Scientist: The target is a CBS domain-containing protein from Anaerocolumna, possibly a single domain of it: MIKAFDIMNTKVLSIGPNASVEEAVKIFSQNKISGLPVVDDNNKLIGILTERDIVVFSSDLHVIPLISSSNWISPYTDVSKISSSKRGYDLISKTQVEKVMTKKLYDVTGDASWYEIVKIMKSGKINHIPVVDNERKLIGIITRTDMLNYMAEHGISE

The starting minibinder is: SSRYPLTDEQRKVYNEVRRLFRMIRRGEDREAARTELSRLLYELARDADEDDGPDIFLALAELYAEIND

Predicted complex (target, then binder):
Amino acid sequence: MIKAFDIMNTKVLSIGPNASVEEAVKIFSQNKISGLPVVDDNNKLIGILTERDIVVFSSDLHVIPLISSSNWISPYTDVSKISSSKRGYDLISKTQVEKVMTKKLYDVTGDASWYEIVKIMKSGKINHIPVVDNERKLIGIITRTDMLNYMAEHGISE
Amino acid sequence: SSRYPLTDEQRKVYNEVRRLFRMIRRGEDREAARTELSRLLYELARDADEDDGPDIFLALAELYAEIND
């Protein structure tokens, strides 16, 4: 049975709740990722910050976030061209990750099956599943890319 | 398995992957089928994590679970 341990990326990037959205967006763009687990000082999972979270948060400020890692333009590109957009970027840039992140978590343990992971991605409409141990410490992440790569590398047994 | 709303192009890719899975399982040109399957899946993986990521992922992931059952 294929499990989260078999699929997950163990070199998972994370961010703290007191970090700024600006810091998170730099990580997104530099690593070409669209989601970051948020962990406390003990590496315990407390949330996840996605590009969608930033978009939703920005909508109340009438600002279009620019994130290059998903064909979205980074919010640090041309921020000075529109005065109202610049004010919105300044507010978003300083905002703590904790205030923007998704707190309703769809995490799994390493023993979660392939089928369970697919069900979670479908029902939650999510693309990033943090993997935690029994103390809720972050040990990995599973993305759609990780699952497709697994299928490509391992194919169909017998 | 669930049906997903796929574009015509996504449906063609889904059907090709399904055909390749069947070929591998039946032992028909297994090495060539594995090579082509890997090529298609790696190609899909490049864009899989975007917010607008292809609906085809869920269809393929469910197909993969069914075939390995």

Every structure and binding outcome here comes from computation rather than experiment.

Does Tyr64Trp improve the binder's fit to the target?

Colleague: No, predicted binding worsens. Tyr64, on the binder's third helix, lies against the target's Ile2, Trp114, Tyr150, Met151, Gly155 and Ile156, and hydrogen-bonds to the Gly155 backbone. Tryptophan keeps most of that packing but loses Ile156 and the hydrogen bond, so tyrosine's shape and hydroxyl probably suit the site better.

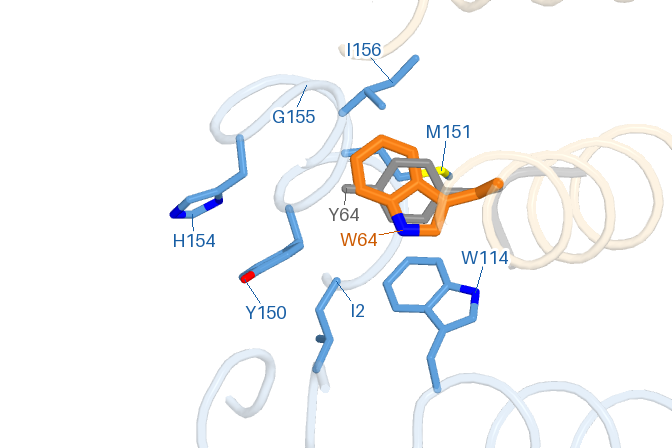
Tyr64Trp near the target's Trp114, Gly155 and Ile156, with the old side chain gray, the new one orange and target residues blue. The close-ups each come from a single predicted structure, whose polar contacts are dashed; the text goes by what most predictions agree on, which may be fewer bonds.

Scientist: Summarise what Ala61Glu does to binding.

Colleague: Predicted binding is reduced. Ala61, also on the third helix, touches the target's Val118 and makes a backbone hydrogen bond to Trp114. Glutamate adds packing and a salt bridge to the target's Arg144, but the binder's Phe57 loses target residues Met121 and Met147. Crowding a greasy patch with a charged group may cost more than the bridge returns.

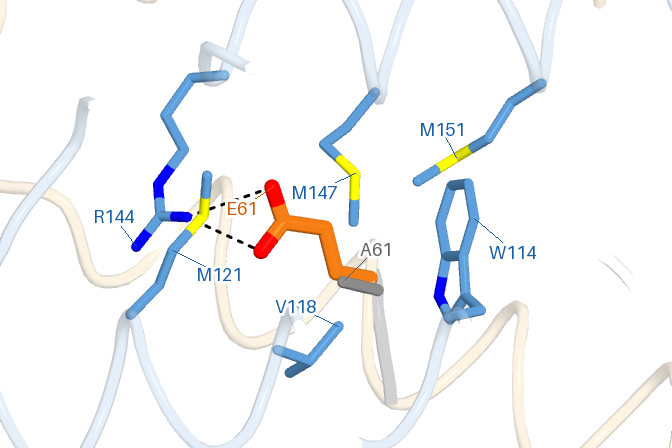
Ala61Glu with the target's Trp114, Val118, Arg144 and Met147.

Scientist: Which way does Ser38Lys shift affinity?

Colleague: Upward, by prediction, so it enters the baseline. On the second helix, serine hydrogen-bonds to the backbone of the target's Ala152, whereas lysine packs against that residue. The longer chain may cover it better, and a positive charge may suit the neighbouring Glu153, though no salt bridge appears in this round.

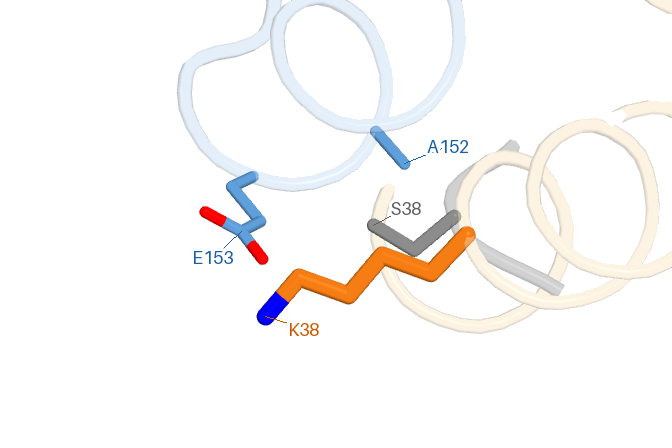
Ser38Lys with the target's Ala152 and Glu153.

Scientist: Where does Phe57Tyr stand against that baseline?

Colleague: About level in predicted binding, so Phe57 stays. From the third helix it contacts the target's Met121, Arg144, Met147 and Leu148. Tyrosine gives up the methionines, while the binder's Ala48 gains a backbone hydrogen bond to Arg144 and its Asp55 a salt bridge there. These changes may offset each other.

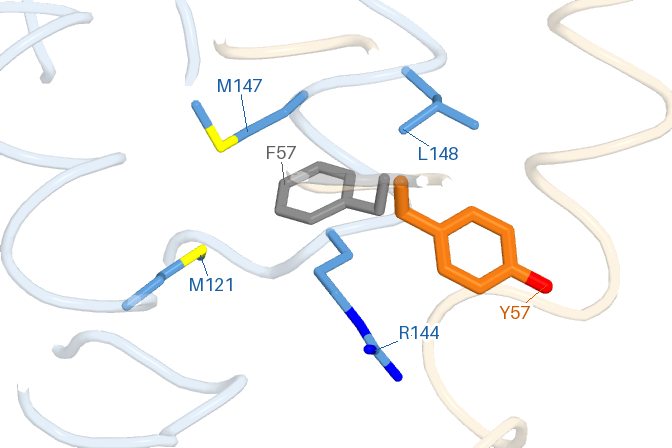
Phe57Tyr with the target's Met121, Arg144, Met147 and Leu148.

Scientist: Is binding lower or higher after Ala45Lys?

Colleague: Lower, as modelled. Ala45, on the second helix, rests against the target's Thr145 and Leu148, with a backbone hydrogen bond to Thr145. Lysine reaches the target's Asn149 for a hydrogen bond but loses Thr145, and the binder's Asp49 loses its bond to the target's Thr143. A small side chain probably lets the helix sit closer.

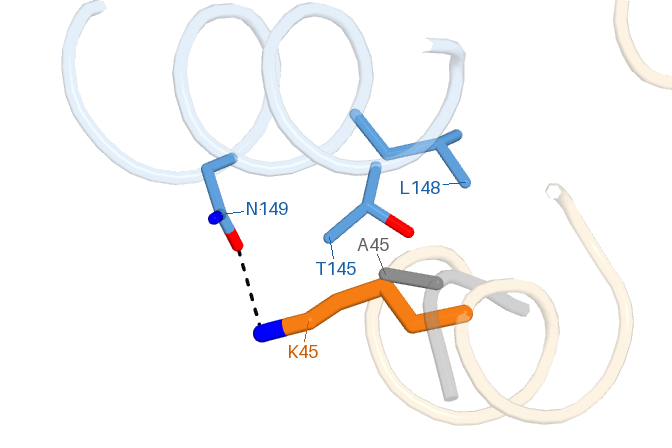
Ala45Lys with the target's Thr145, Leu148 and Asn149.

Scientist: Does Phe21Tyr make the surfaces more complementary?

Colleague: Not detectably: predicted binding is unchanged, and we keep Phe21. This first-helix residue touches the target's Ile156, and tyrosine also reaches Met151 and Gly155. Either ring seems adequate, and the wider contact brings no clear benefit.

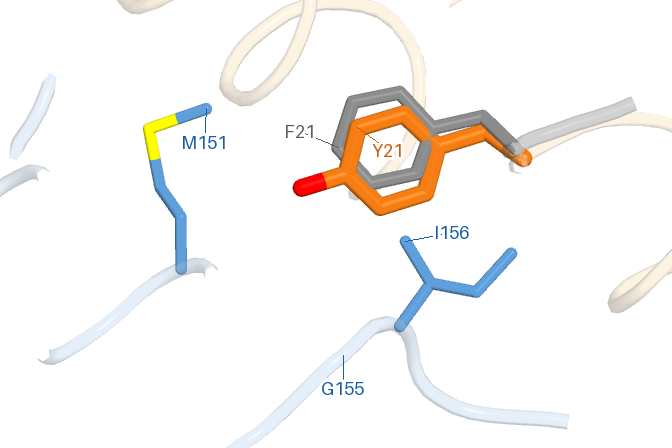
Phe21Tyr with the target's Met151, Gly155 and Ile156.

Scientist: What is the consequence of Leu41Asn?

Colleague: Greatly reduced binding is predicted. Leu41, on the second helix, nestles against the target's Met151 and Ala152. Asparagine only grazes the target's Leu148, and the binder shifts position, with its Lys38 leaving Ala152. A short polar amide is likely a poor replacement for leucine on this hydrophobic surface.

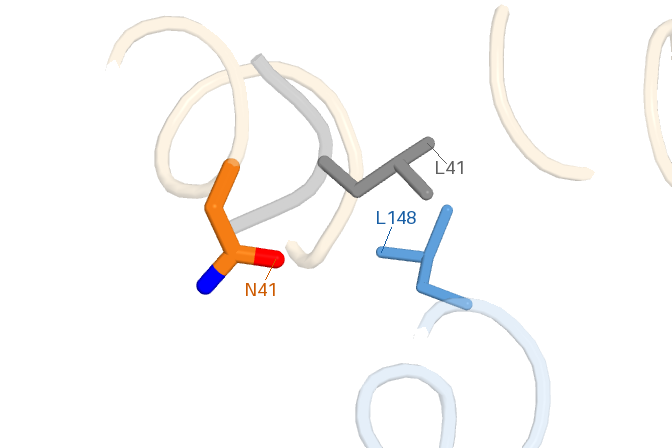
Leu41Asn near the target's Leu148, with the old binder overlaid on the variant's pose.

Scientist: Predict the direction affinity takes with Arg25Asn.

Colleague: Downward; it likely drops. Arg25, on the first helix, just brushes the target's Ile156, and asparagine actually packs against it. However, the binder's Arg30 loses a salt bridge to the target's Glu158. Less positive charge near that acidic tail may be the cause, since the direct contact doesn't explain it.

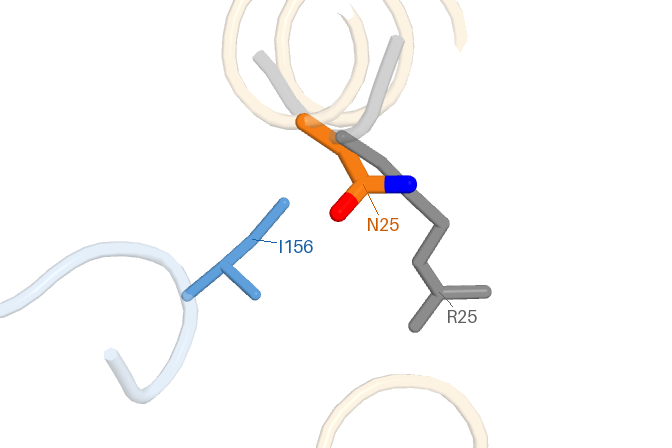
Arg25Asn with the target's Ile156.

Scientist: How does Tyr64Gly compare with the baseline?

Colleague: Far behind in the predictions, with no reliable bound arrangement emerging. Glycine removes the ring that spans the target's Trp114, Met151 and Ile156, along with the hydrogen bond to Gly155. It may also destabilise the binder's helix.

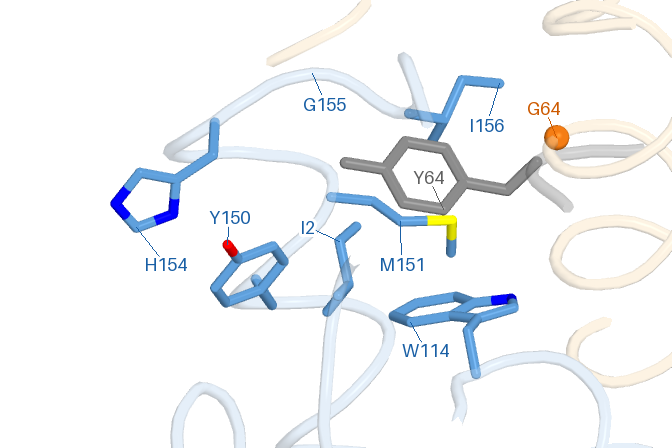
Tyr64Gly with the target's Ile2, Trp114, Met151 and Ile156.

Scientist: Does binding end up lower or higher with Gly53Tyr?

Colleague: Higher, by prediction, and Tyr53 joins Lys38 in the baseline. Early in the third helix, glycine hardly meets the target's Arg144, and tyrosine has no lasting target contact. In the preceding binder loop, though, Ala48 gains a backbone hydrogen bond to Arg144, and Asp49 replaces Glu50 in bonding to the target's Asn127. Replacing flexible glycine may help settle that loop.

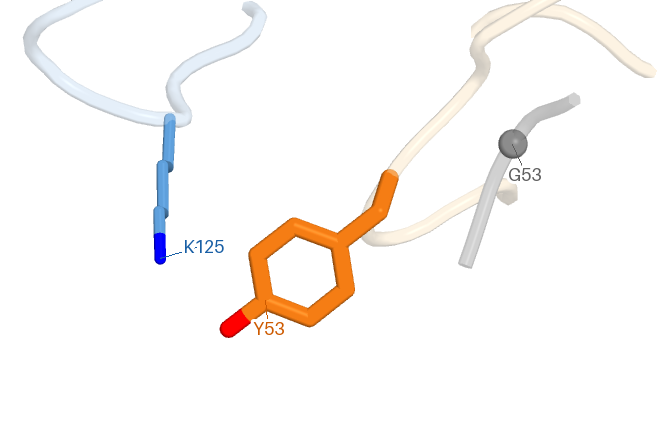
Gly53Tyr near the target's Lys125, with the old binder overlaid on the variant's pose.

Scientist: Does Asp52Ala improve the interface?

Colleague: No, computed binding is essentially unchanged, so Asp52 remains. This third-helix aspartate forms a salt bridge with the target's Arg52, while alanine makes no persistent contact. The bridge seems dispensable, as ion pairs exposed to water often are.

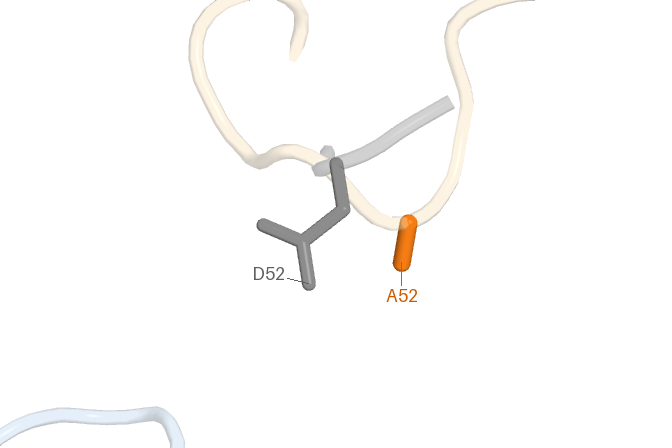
Asp52Ala, with the old binder overlaid on the variant's pose and no target residue near enough to draw.

Scientist: Sum up the effect of Leu41Asn on the present baseline.

Colleague: Predicted binding is again sharply reduced. Leucine still covers the target's Met151 and Ala152, and with asparagine the binder finds no dependable placement. Seeing this in both backgrounds supports a need for hydrophobic packing here.

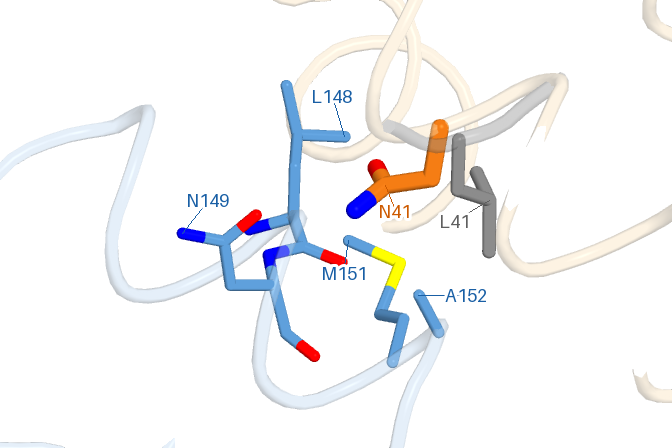
Leu41Asn with the target's Leu148, Met151 and Ala152, the variant overlaid on the earlier design's pose.

Scientist: In which direction does Tyr42Lys move affinity?

Colleague: Neither; it is expected to stay about the same, and Tyr42 is retained. On the second helix, tyrosine lies across the target's Asn149, Ala152 and Glu153 and hydrogen-bonds to Glu153. Lysine keeps much of the packing, hydrogen-bonds to Asn149 and forms a salt bridge with Glu153. This polar patch apparently accepts either chemistry.

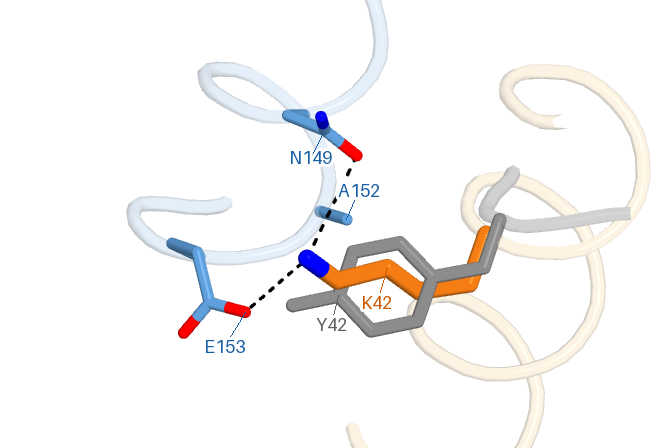
Tyr42Lys with the target's Asn149, Ala152 and Glu153.

Scientist: Where does Leu44Phe rank beside the baseline?

Colleague: Behind it in predicted binding. Leu44, on the second helix, only skims the target's Leu148. Phenylalanine packs against it, but the binder's Ile24 loses the target's Ile156, and its Asp49 loses the hydrogen bond to Asn127. The bulkier ring may disturb how the binder's helices fit together.

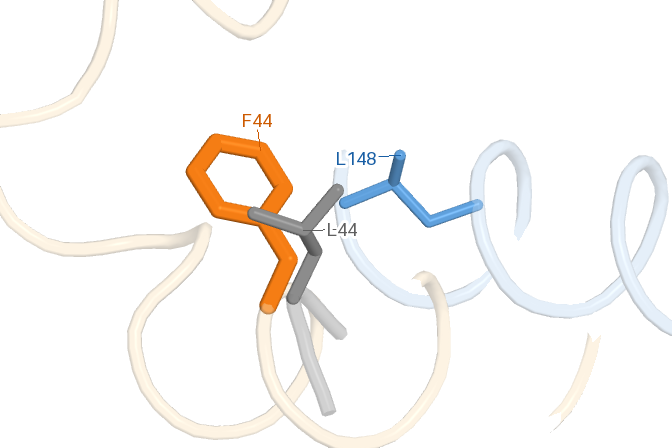
Leu44Phe with the target's Leu148.

Scientist: And is binding lower or higher after Leu44Arg?

Colleague: Much lower, as computed. Arginine has no sustained target contact. The binder's Ile24 again leaves the target's Ile156, and its Arg34 loses a salt bridge to the target's Glu158. Together with phenylalanine, this suggests leucine mainly supports the binder's own packing, where bulk is unwelcome and charge more so.

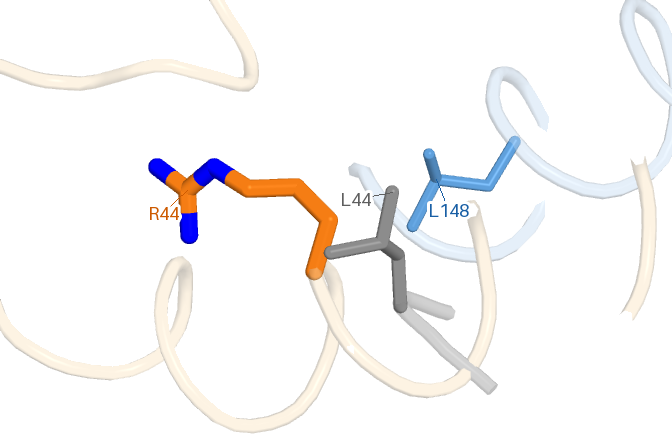
Leu44Arg with the target's Leu148.

Scientist: Does Phe57Met give a better match to the target?

Colleague: No, predicted binding worsens greatly. Methionine keeps the target's Arg144 and Leu148 but loses Met121 and Met147. Tyrosine loses those too without a net penalty, so that alone can't explain it. Here the binder's Ala48 and Asp49 also lose hydrogen bonds to the target's Arg144 and Asn127, respectively. A rigid aromatic ring may brace this region in a way that flexible methionine cannot.

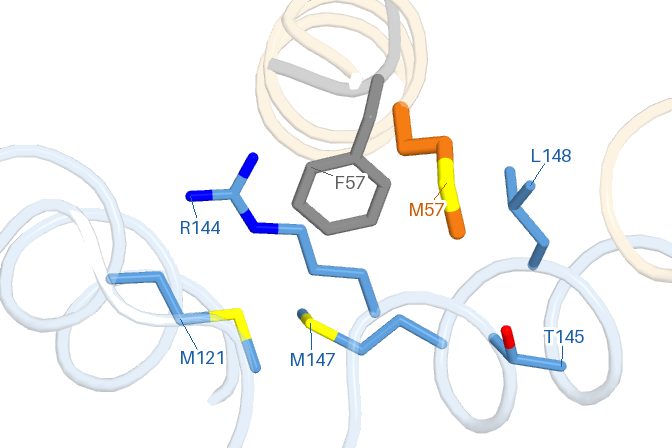
Phe57Met with the target's Met121, Arg144, Met147 and Leu148.

Scientist: What does Pro54Met mean for binding?

Colleague: Enhanced binding is predicted, and Met54 is carried forward. Near the start of the third helix, proline touches the target's Arg144. Methionine keeps that contact and extends to the target's Lys125. Both basic residues have long hydrocarbon stems, which plausibly offer a nonpolar side chain a useful surface.

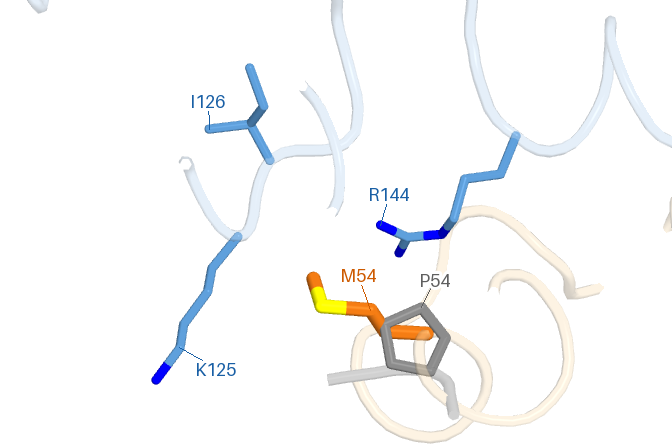
Pro54Met with the target's Lys125, Ile126 and Arg144.

Scientist: Which way should affinity go with Glu36Arg?

Colleague: Neither way; it is likely unchanged, so Glu36 stays. Neither side chain at this second-helix position holds a contact with the target, which probably explains why reversing the charge matters so little.

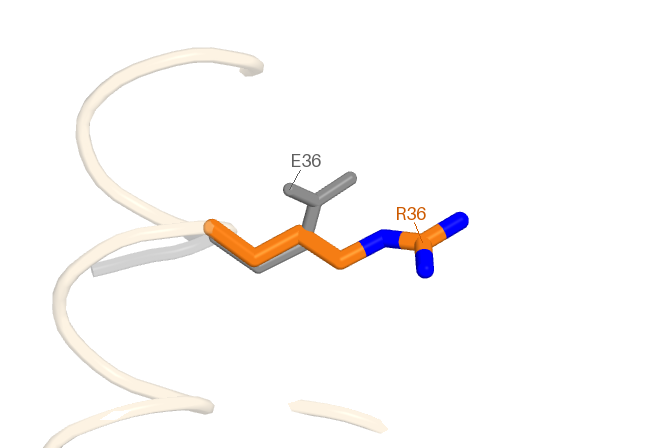
Glu36Arg, with no target residue near enough to draw.

Scientist: Where does Tyr64Ala stand relative to the baseline?

Colleague: Far behind in modelled binding. Alanine still touches the target's Trp114, Met151 and Ile156, but loses Ile2 and Gly155, including the hydrogen bond. The binder's Asn68 also loses its bond to the backbone of the target's Ser157. Alanine favors helices, so the missing tyrosine side chain probably explains much of the glycine result too.

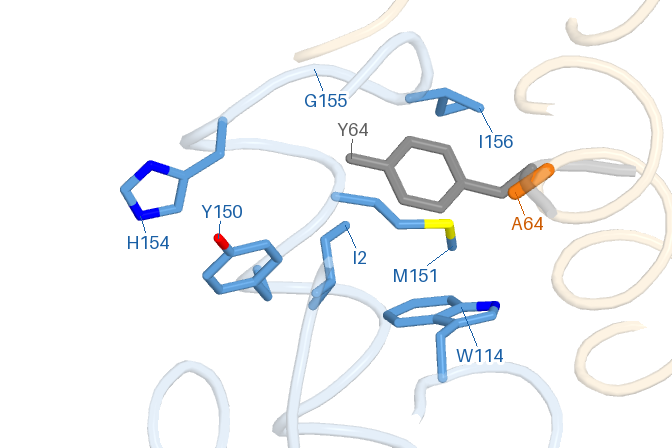
Tyr64Ala with the target's Ile2, Trp114, Met151, Gly155 and Ile156.

Scientist: Which design comes out best overall?

Colleague: Ser38Lys/Gly53Tyr/Pro54Met, which has a confidently modelled interface and far better predicted binding than the start. Its sequence is: SSRYPLTDEQRKVYNEVRRLFRMIRRGEDREAARTELKRLLYELARDADEDDYMDIFLALAELYAEIND

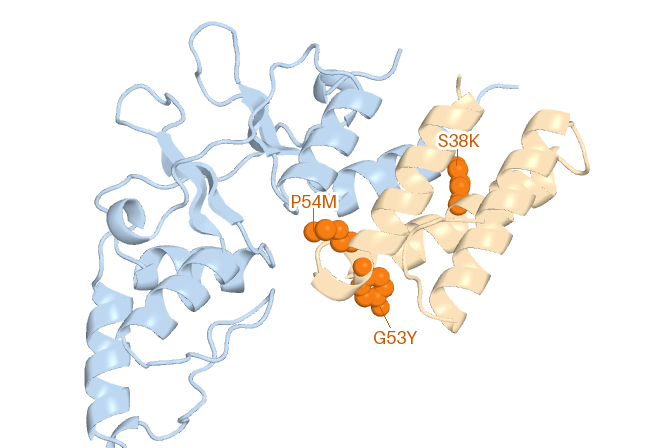
The whole final complex, with the target pale blue, the binder pale orange and the side chains that differ from the start as orange spheres.

Scientist: So what does this target want from a binder?

Colleague: The predictions favor hydrophobic anchors along the target's Arg144 to Ile156 stretch and the neighbouring helix bearing Trp114. On the binder, that means leucine at 41 against Met151 and Ala152, an aromatic ring at 57 against Arg144 and Leu148, and tyrosine at 64 to pack on Trp114 and hydrogen-bond to Gly155. Small alanines at 45 and 61 appear to allow a close approach, while the binder's Asp49, never itself mutated, bonds to the target's Asn127, Thr143 and Thr145.

Around those anchors, the predictions favor lysine at binder position 38, tyrosine over glycine at 53, and methionine at 54 reaching the target's Lys125. Leu44 and Arg25 are worth keeping in the binder, while positions 21, 36, 42 and 52 tolerate the substitutions tried. The changes to avoid are shrinking or enlarging Tyr64, removing the ring at 57, making 41 polar, adding bulk or charge at 44, and putting long charged side chains at 45 or 61, even when they form a new polar contact.